Client: Which surface of pyridoxamine 5'-phosphate oxidase does this minibinder cover?

The target sequence: MNVTEKISKFLTDAGAFFVATVDGDQPKCRPFGLHKVIDDKIYFGVGDFKDAYKQMCNNPKVEIVALKNTDWLRLYGKVVFEKDDAIANQILEEFPYLKDIYNEKTGYKMAVFHLEEATAEFRSIMKVEESYQF

The starting binder: QDDFTLEDAQKIASSMSDEELLETAKSILDHLRKNGGKGISLGAEFANKSEEEIRKNPRKYVEDFYYFFLQ

Modelled complex:
């Protein structure tokens, strides 16, 4: 199982994951609703109306944490937003109910991003069990 | 937290008929059960709702899903 599949499996098994952003000098953190592996790359979505989106635009450094019992994942890196709509459109086709949210009537757009200069640490309660850079 | 509220989720759902809401709720439930909640945060909680619960109040199911998904 490659790194991206390991990350996606952990996020799915955890049931929830939390994304920390930088708001000036204040950390902010909230649950996110979506991740998707496409062509061996993991993508995330955030509404362009959300404070998290604006914070990522101002400072792209983020950390993602997920907890599965006593095991946990620390995933951090630099947000890079996709320049075109290809991945976003693919996600909307796979999850068609998201089109009720992201459309011209609402004025909301899903910004899709991946991480660069990224590290994934698969951790037990006591130590880092595996670490990957990507 | 962020500026998306339950009222915002309700606004998205407000133009949907009861029939559209039921169909949307069934689509969400079916997708989550087939995918084991893969890719959707808190998907297991929504997948664990019974079809009877959904039929009783499909509006609540859809509004709650939008609200939690957009957190």
């Amino acid at each position: 199982m490659n790194v991206t599949e390991k990350i996606s499996k952990f996020l799915t098994d955890a049931g929830a994951f939390f994304v920390a952003t930088v708001d000036g000098d204040q950390p902010k953190c909230r649950p996110f609703g979506l991740h998707k592996v496409i062509d061996d790359k993991i993508y995330f979505g955030v509404g362009d109306f959300k404070d998290a989106y604006k914070q990522m635009c101002n400072n792209p450094k983020v950390e993602i944490v997920a907890l599965k019992n006593t095991d946990w994942l620390r995933l951090y890196g630099k947000v890079v937003f996709e320049k075109d709509d290809a991945i976003a459109n693919q996600i909307l086709e796979e999850f068609p109910y998201l089109k009720d949210i992201y459309n011209e009537k609402t004025g909301y757009k899903m910004a899709v991003f991946h991480l660069e200069e990224a590290t994934a640490e698969f951790r037990s309660i006591m130590k880092v069990e595996e670490s990957y850079q990507f | 937290q962020d500026d998306f509220t339950l009222e915002d989720a309700q606004k998205i759902a407000s133009s949907m008929s009861d029939e559209e809401l039921l169909e949307t709720a069934k689509s969400i439930l079916d997708h989550l059960r087939k995918n084991g909640g893969k890719g959707i945060s808190l998907g297991a909680e929504f997948a664990n709702k019974s079809e009877e619960e959904i039929r009783k109040n499909p509006r609540k199911y859809v509004e709650d899903f939008y609200y939690f998904f957009l957190q």

Consultant: It covers a largely hydrophobic patch around the target's Phe95, Tyr97, Leu98 and Ile101, with Asp100 at the rim. It also reaches the loops around Gly15, Gly33 and Lys50. All structures and binding effects here are model predictions, and experiments might show something different.

Client: What happens when the binder's Ile12 goes to Gly and Ile28 to Val?

Consultant: Computed binding goes down sharply. In the parent sequence, our best design so far, Ile12 rests on the target's Ile101 and Ile28 on its Tyr97. Both swaps remove hydrophobic bulk, and glycine may loosen the first helix, but the variant has no reliable placement to inspect.

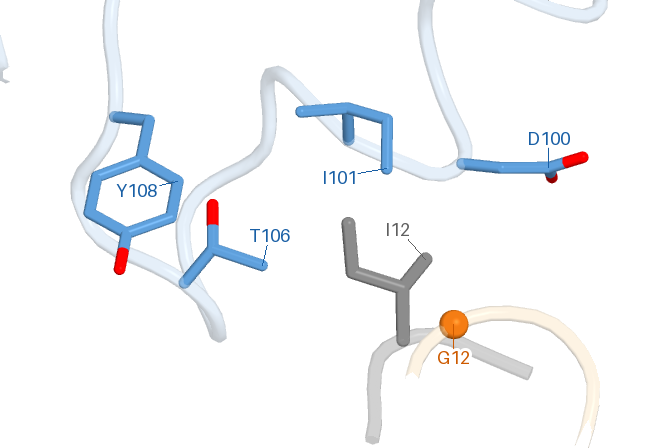
Ile12 to Gly near the target's Asp100 and Ile101, with the old side chain gray, the new one orange and target residues blue. Throughout, dashed lines are the polar contacts of just the one model drawn; a bond that most other predictions lack is treated as absent in the text.

Client: What about Asp3 to Glu with Thr24 to Arg?

Consultant: Computed binding goes up, making this the parent sequence. Thr24 only grazes the target's Asp100, whereas Arg24 forms a salt bridge with it and lies against Tyr97. Glu3, like Asp3, remains near the target's similarly charged Asp51. Arginine is the likelier contributor, though the binder also shifts.

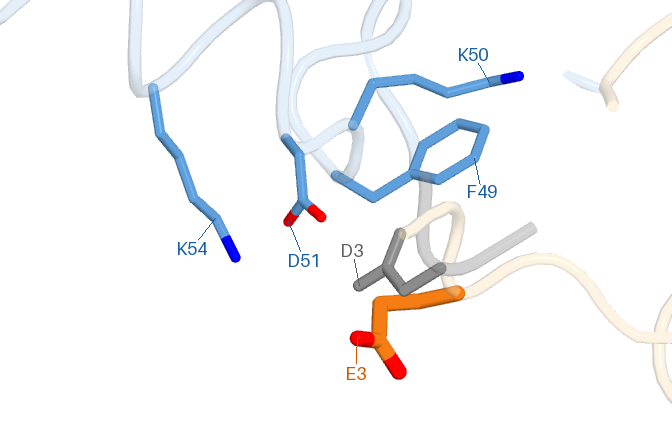
Asp3 to Glu beside the target's Lys50 and Asp51.

Client: And Phe69 to Ile with Leu70 to Phe?

Consultant: The pair is predicted to be advantageous and is carried forward. Position 69 moves from the target's Tyr97 and Leu98 to Gly33 and Leu34, while the new ring at 70 covers Leu98, Ile101 and Tyr102. This placement of bulk may fit the patch better. The binder also resettles, its Gln1 hydrogen bonding to the target's Asp51 and its Asp2 pairing with Arg30.

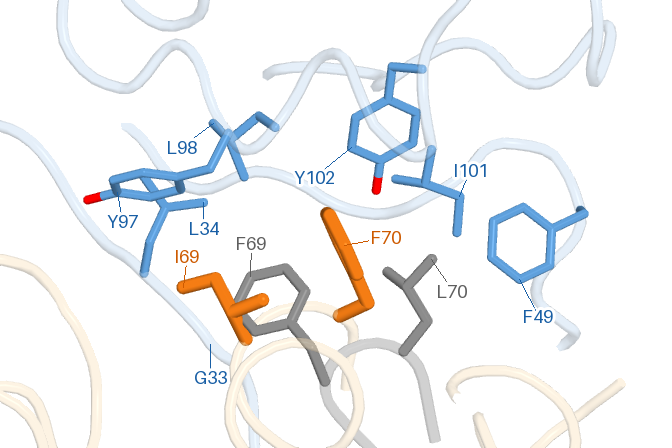
Phe69 to Ile and Leu70 to Phe among the target's Gly33, Leu34, Leu98, Ile101 and Tyr102.

Client: Suppose Ile12 becomes Arg and Gln71 becomes Glu.

Consultant: That is predicted to be severely damaging, and the step is discarded. Ile12 normally touches the target's Ile101, and Gln71 its Pro31 and Phe32. Charges may be unwelcome beside those nonpolar residues, but no dependable complex emerges to show it.

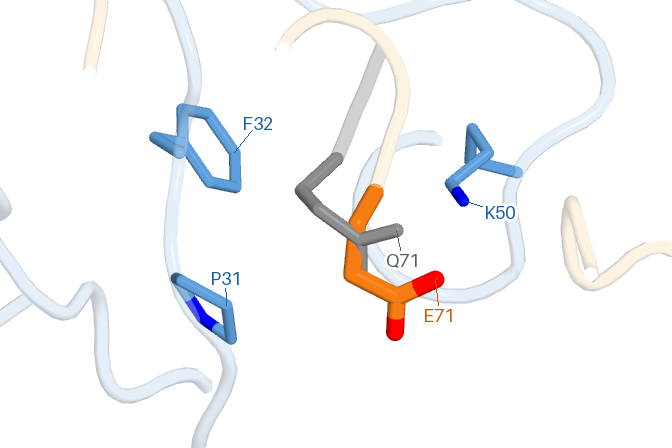
Gln71 to Glu near the target's Pro31, Phe32 and Lys50.

Client: How do Ser27 to Leu and Leu42 to Arg fare?

Consultant: Computed binding goes up, and both join the parent sequence. Leu27 reaches the target's Tyr97, where serine has no consistent contact, plausibly adding hydrophobic cover for the ring. Arg42 gives up leucine's packing against the target's Gly15 but keeps the backbone hydrogen bond. Their separate contributions are unknown.

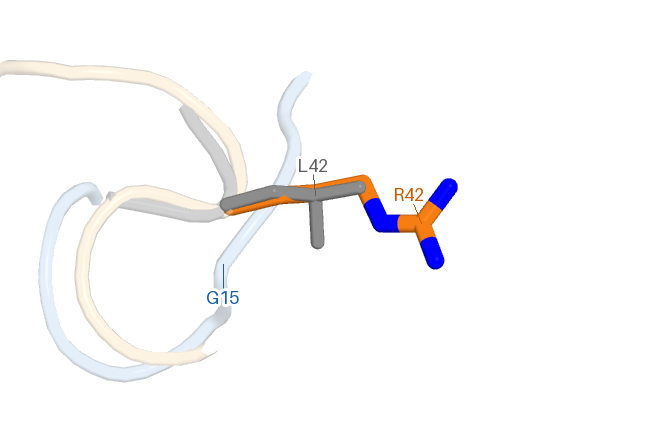
Leu42 to Arg beside the target's Gly15.

Client: What does Ile12 to Phe do alongside Gln71 to Ile?

Consultant: Computed binding goes down, so neither stays. Phe12 keeps the target's Ile101 and reaches Thr106 and Tyr108, but leaves Asp100. Ile71 holds the target's Pro31 but loses Phe32, and the binder's Asp2 lets go of Asp51. The new aromatic contacts apparently fail to offset the losses.

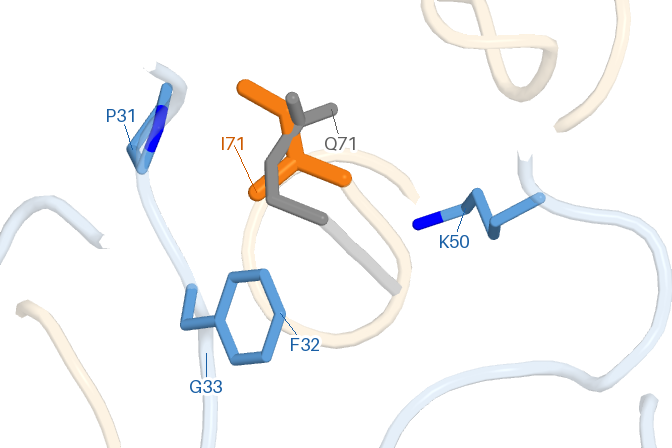
Gln71 to Ile beside the target's Pro31, Phe32 and Lys50.

Client: Take Ile40 to Ser with Ile69 to Phe.

Consultant: The predicted damage is large, and the parent sequence stands. Serine loses isoleucine's hydrophobic contact with the target's Phe95, while Phe69 trades Gly33 for Tyr97. The binder shifts, and its Gln1 loses hydrogen bonds to the target's Asp51. Either a gap at 40 or crowding at 69 could be responsible.

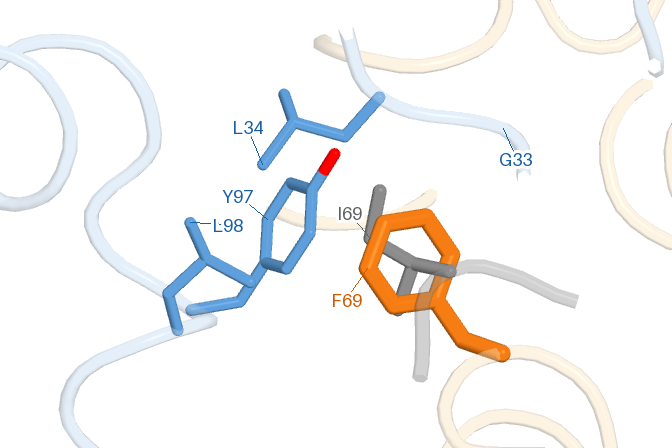
Ile69 to Phe among the target's Gly33, Leu34, Tyr97 and Leu98.

Client: What if Arg24 returns to Thr and Arg42 to Leu?

Consultant: Computed binding goes down, so both arginines remain. Thr24 cannot make the salt bridge to the target's Asp100, whereas Leu42 preserves the backbone bond to Gly15. That again suggests the charge at 24 matters, without isolating it.

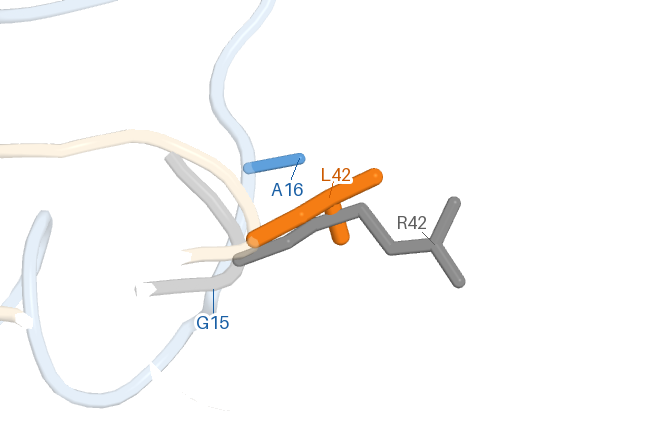
Arg42 to Leu beside the target's Gly15 and Ala16.

Client: How about Asn35 to Asp with Ile54 to Val?

Consultant: This step is predicted to be advantageous and gives a new parent sequence. Asn35 only brushes the target's Phe95, Asp35 has no lasting contact, and position 54 has none in either form. The contacts do not explain the gain.

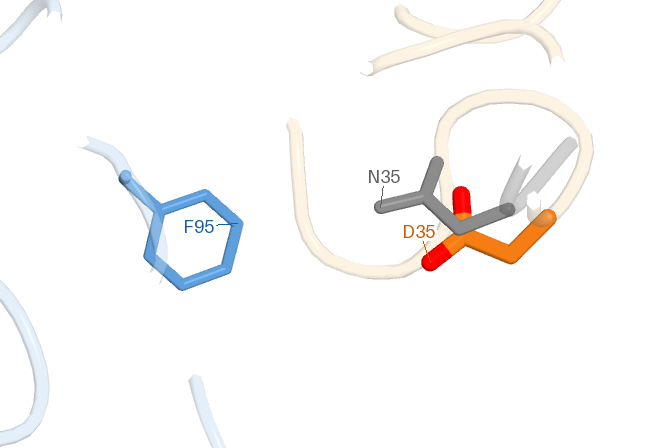
Asn35 to Asp near the target's Phe95.

Client: And Leu32 to Glu together with Ile69 to Phe?

Consultant: Computed binding goes down a long way, and both are dropped. Glu32 gains a hydrogen bond to the target's Tyr97, which leucine scarcely reaches, and position 69 still touches Leu98. However, the binder's Ser41 and Arg42 lose their backbone bonds to the target's Gly33 and Gly15, probably a poor exchange.

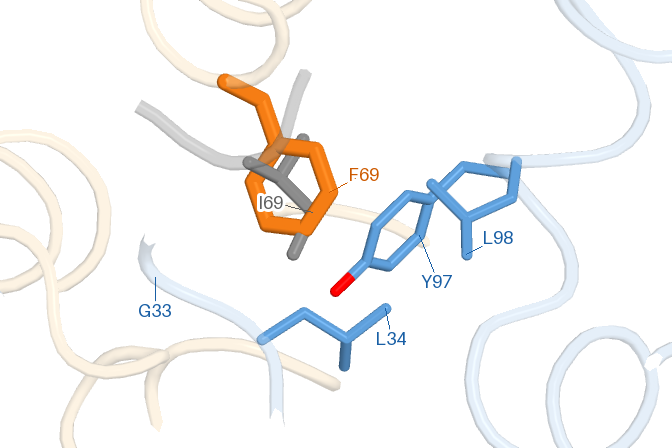
Ile69 to Phe near the target's Gly33, Tyr97 and Leu98.

Client: What comes of Asp2 to Arg and His31 to Val?

Consultant: They are predicted to be very damaging and are not kept. Arg2 loses aspartate's salt bridge to the target's Arg30 and its hold on Asp51. Val31 still touches the target's Phe95 and Tyr97, but cannot supply histidine's hydrogen bonds to Tyr97 and the Glu94 backbone. Either polar anchor could account for the loss.

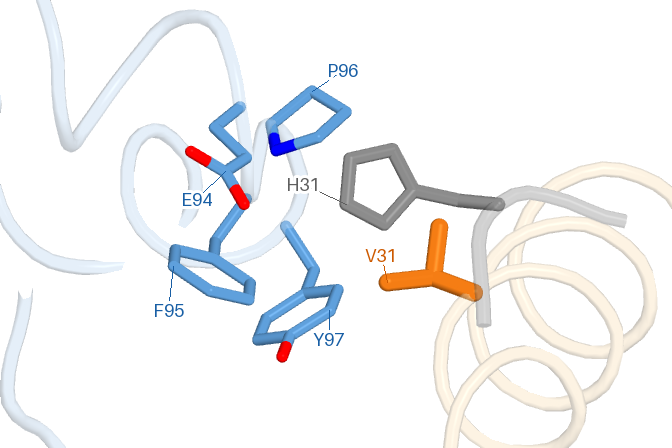
His31 to Val beside the target's Glu94, Phe95 and Tyr97.

Client: Consider Phe65 to Tyr with Phe70 to His.

Consultant: Computed binding goes down steeply, leaving the parent sequence unchanged. Tyr65 sits on the target's Tyr97 just as phenylalanine does. His70 gains a hydrogen bond to the target's Tyr102 but loses Leu98. Both swaps add polarity to a greasy patch, where shedding water may cost more than the new bond returns.

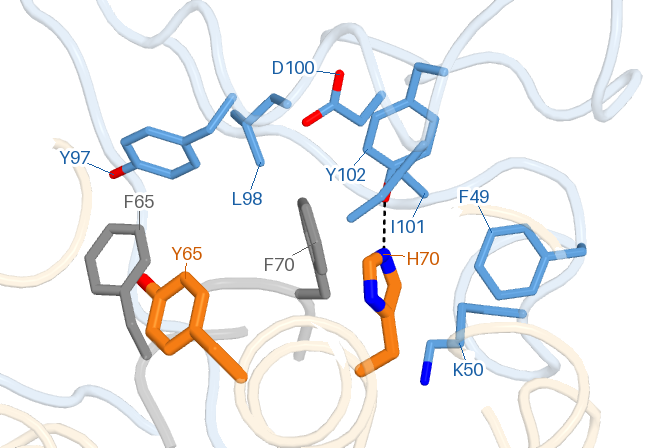
Phe65 to Tyr and Phe70 to His among the target's Tyr97, Leu98, Ile101 and Tyr102.

Client: What about Leu27 to Phe plus Gln71 to Glu?

Consultant: That pair is predicted to be damaging and is set aside. Phe27 sits more firmly on the target's Pro96 and Tyr97 than leucine, which by now only skims them. Glu71 keeps its backbone bond to the target's Lys50 but leaves Pro31 and Phe32, perhaps because a carboxylate prefers water.

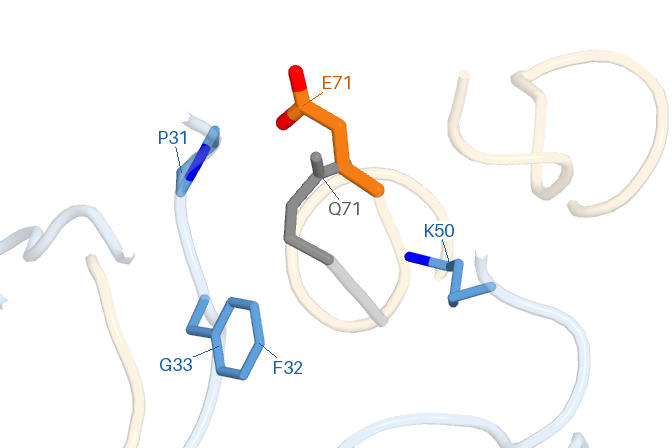
Gln71 to Glu beside the target's Pro31, Phe32 and Lys50.

Client: And Ser41 to Gln with Arg42 to Val?

Consultant: Computed binding goes down heavily, so these are discarded. The backbone bonds from position 41 to the target's Gly33 and from 42 to Gly15 both vanish, as do those from the binder's Gly39 to the target's Thr12 and His35. A longer side chain at 41 or a β-branched one at 42 may keep this loop from lying close.

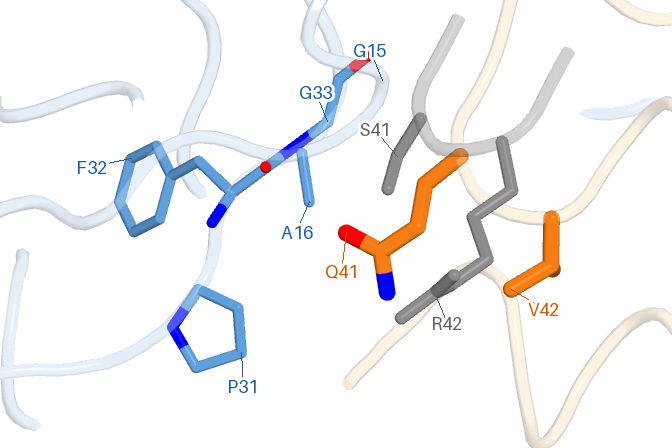
Ser41 to Gln and Arg42 to Val near the target's Gly15, Ala16 and Gly33.

Client: How does Leu27 to Phe fare with His31 to Met?

Consultant: The combination is predicted to be highly damaging and goes no further. Phe27 leans on the target's Pro96. Met31 keeps contact with Tyr97 but loses Phe95 and both of histidine's hydrogen bonds. As with valine, nonpolar bulk seems an inadequate replacement, though neither swap at 31 appears alone.

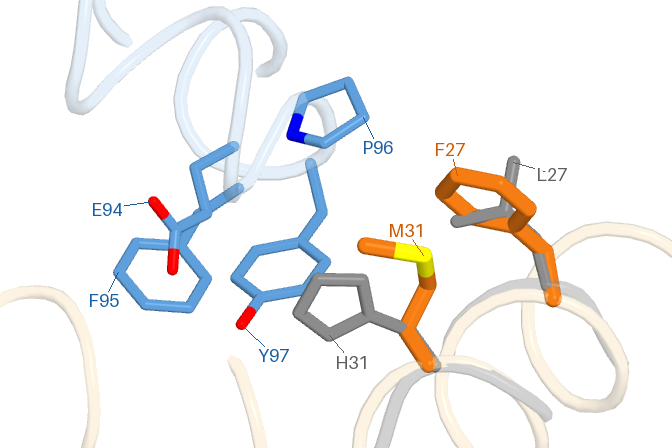
Leu27 to Phe and His31 to Met beside the target's Glu94, Phe95, Pro96 and Tyr97.

Client: Suppose Asp2 goes to Glu and Tyr66 to Trp.

Consultant: Computed binding goes down greatly, and the parent sequence holds. Glu2 keeps the negative charge yet loses the bridge to the target's Arg30, staying near the similarly charged Asp51. Trp66 adds contact with the target's Ile101 but forfeits tyrosine's hydrogen bond to Asp100. Exact geometry may matter at either site.

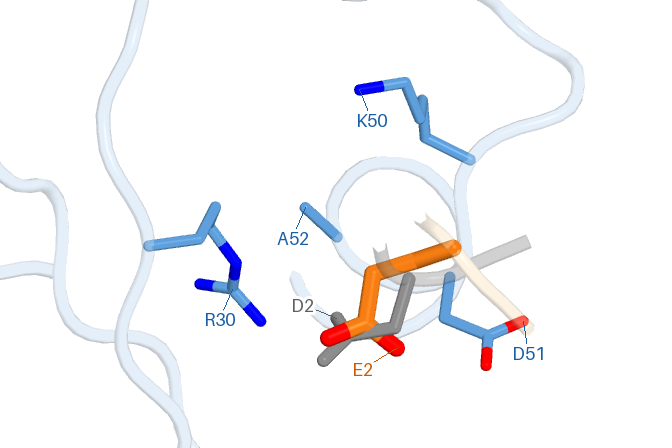
Asp2 to Glu near the target's Arg30 and Asp51.

Client: What do Gln1 to Arg and Asp2 to Lys do?

Consultant: They are predicted to be damaging, so neither is adopted. Positive charges might seem suited to the target's Asp51, but Arg1 loses glutamine's backbone bonds to Phe49 and Asp51. Lys2 makes only glancing contacts, without the Arg30 bridge. The binder's tip appears to come loose.

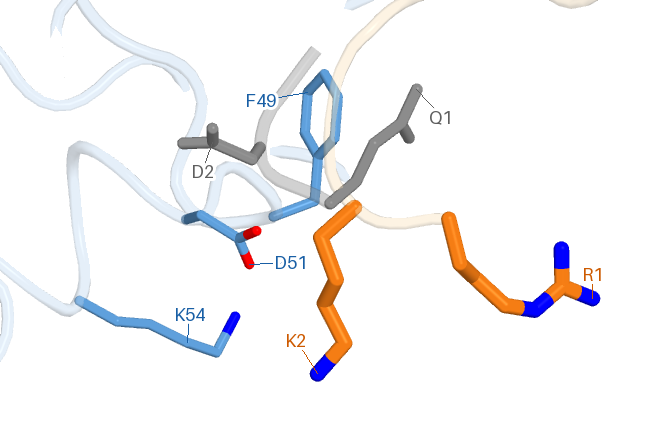
Gln1 to Arg and Asp2 to Lys near the target's Phe49 and Asp51, with the old binder laid onto the new pose.

Client: And Lys38 to Glu with Phe70 to Met?

Consultant: Computed binding goes down, and the parent sequence stays. Glu38 settles against the target's Thr12, which lysine hardly touches, but the binder's Gly39 loses its hydrogen bond there. Met70 keeps the target's Ile101 and reaches Phe49 and Tyr102, yet leaves Leu98. A flexible chain may fill this spot less well than a ring.

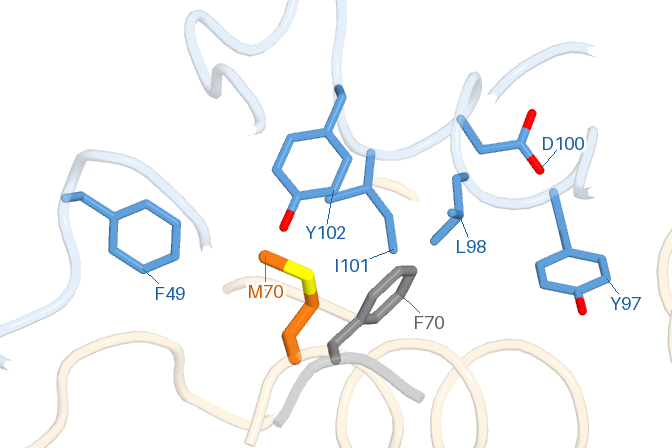
Phe70 to Met among the target's Phe49, Leu98, Ile101 and Tyr102.

Client: What about Ile28 to Lys with Phe65 to Tyr?

Consultant: These swaps are predicted to be severely damaging and are left out. Ile28 and Phe65 both press on the target's Tyr97, so a charge and a hydroxyl may spoil its hydrophobic cover. That remains an inference, since the variant finds no convincing pose.

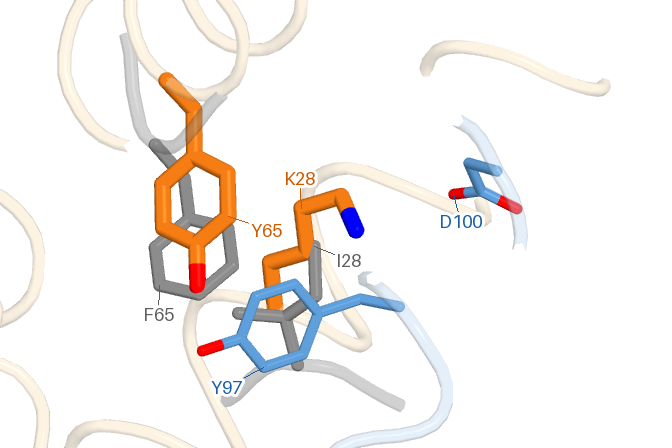
Ile28 to Lys and Phe65 to Tyr near the target's Tyr97 and Asp100.

Client: Which design comes out best overall?

Consultant: The current parent sequence, carrying Asp3 to Glu, Thr24 to Arg, Ser27 to Leu, Asn35 to Asp, Leu42 to Arg, Ile54 to Val, Phe69 to Ile and Leu70 to Phe. Its computed binding is far above the start, and its interface is predicted with confidence.

Its sequence: QDEFTLEDAQKIASSMSDEELLERAKLILDHLRKDGGKGISRGAEFANKSEEEVRKNPRKYVEDFYYFIFQ

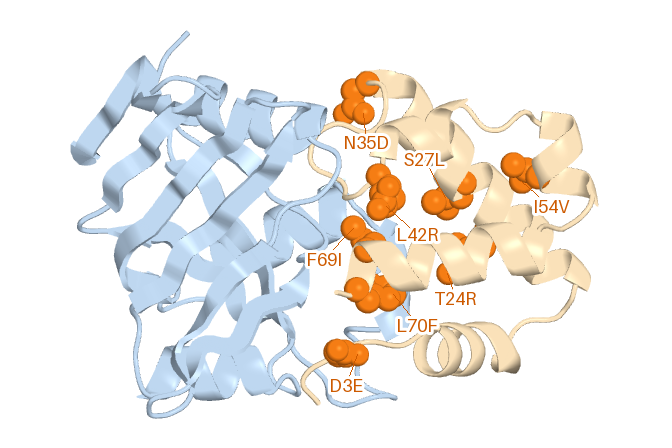
The final complex, with the target pale blue, the binder pale orange and side chains that differ from the start as orange spheres.

Client: So what does this target want from a binder?

Consultant: The predictions favor a hydrophobic center. The binder's Ile28 and Phe65 cover the target's Tyr97, Ile40 meets Phe95, Ile69 and Phe70 share Leu98, and Phe4, Ile12 and Phe70 surround Ile101.

Around that, they favor precisely placed polar groups. The binder's His31 bonds to the target's Tyr97 and Glu94 backbone, Arg24 and Tyr66 engage Asp100, and a short acid at position 2 pairs with Arg30. Backbone bonds secure the binder's Gln1, Gln71 and the loop from Gly39 to Arg42, where a small residue at 41 seems to fit best.

Because the swaps come in pairs, each preference is an inference. Still, the predictions argue against shrinking the central hydrophobic residues or making them polar, restoring Phe at 69, putting Glu at 71, and trading established hydrogen bonds for extra bulk.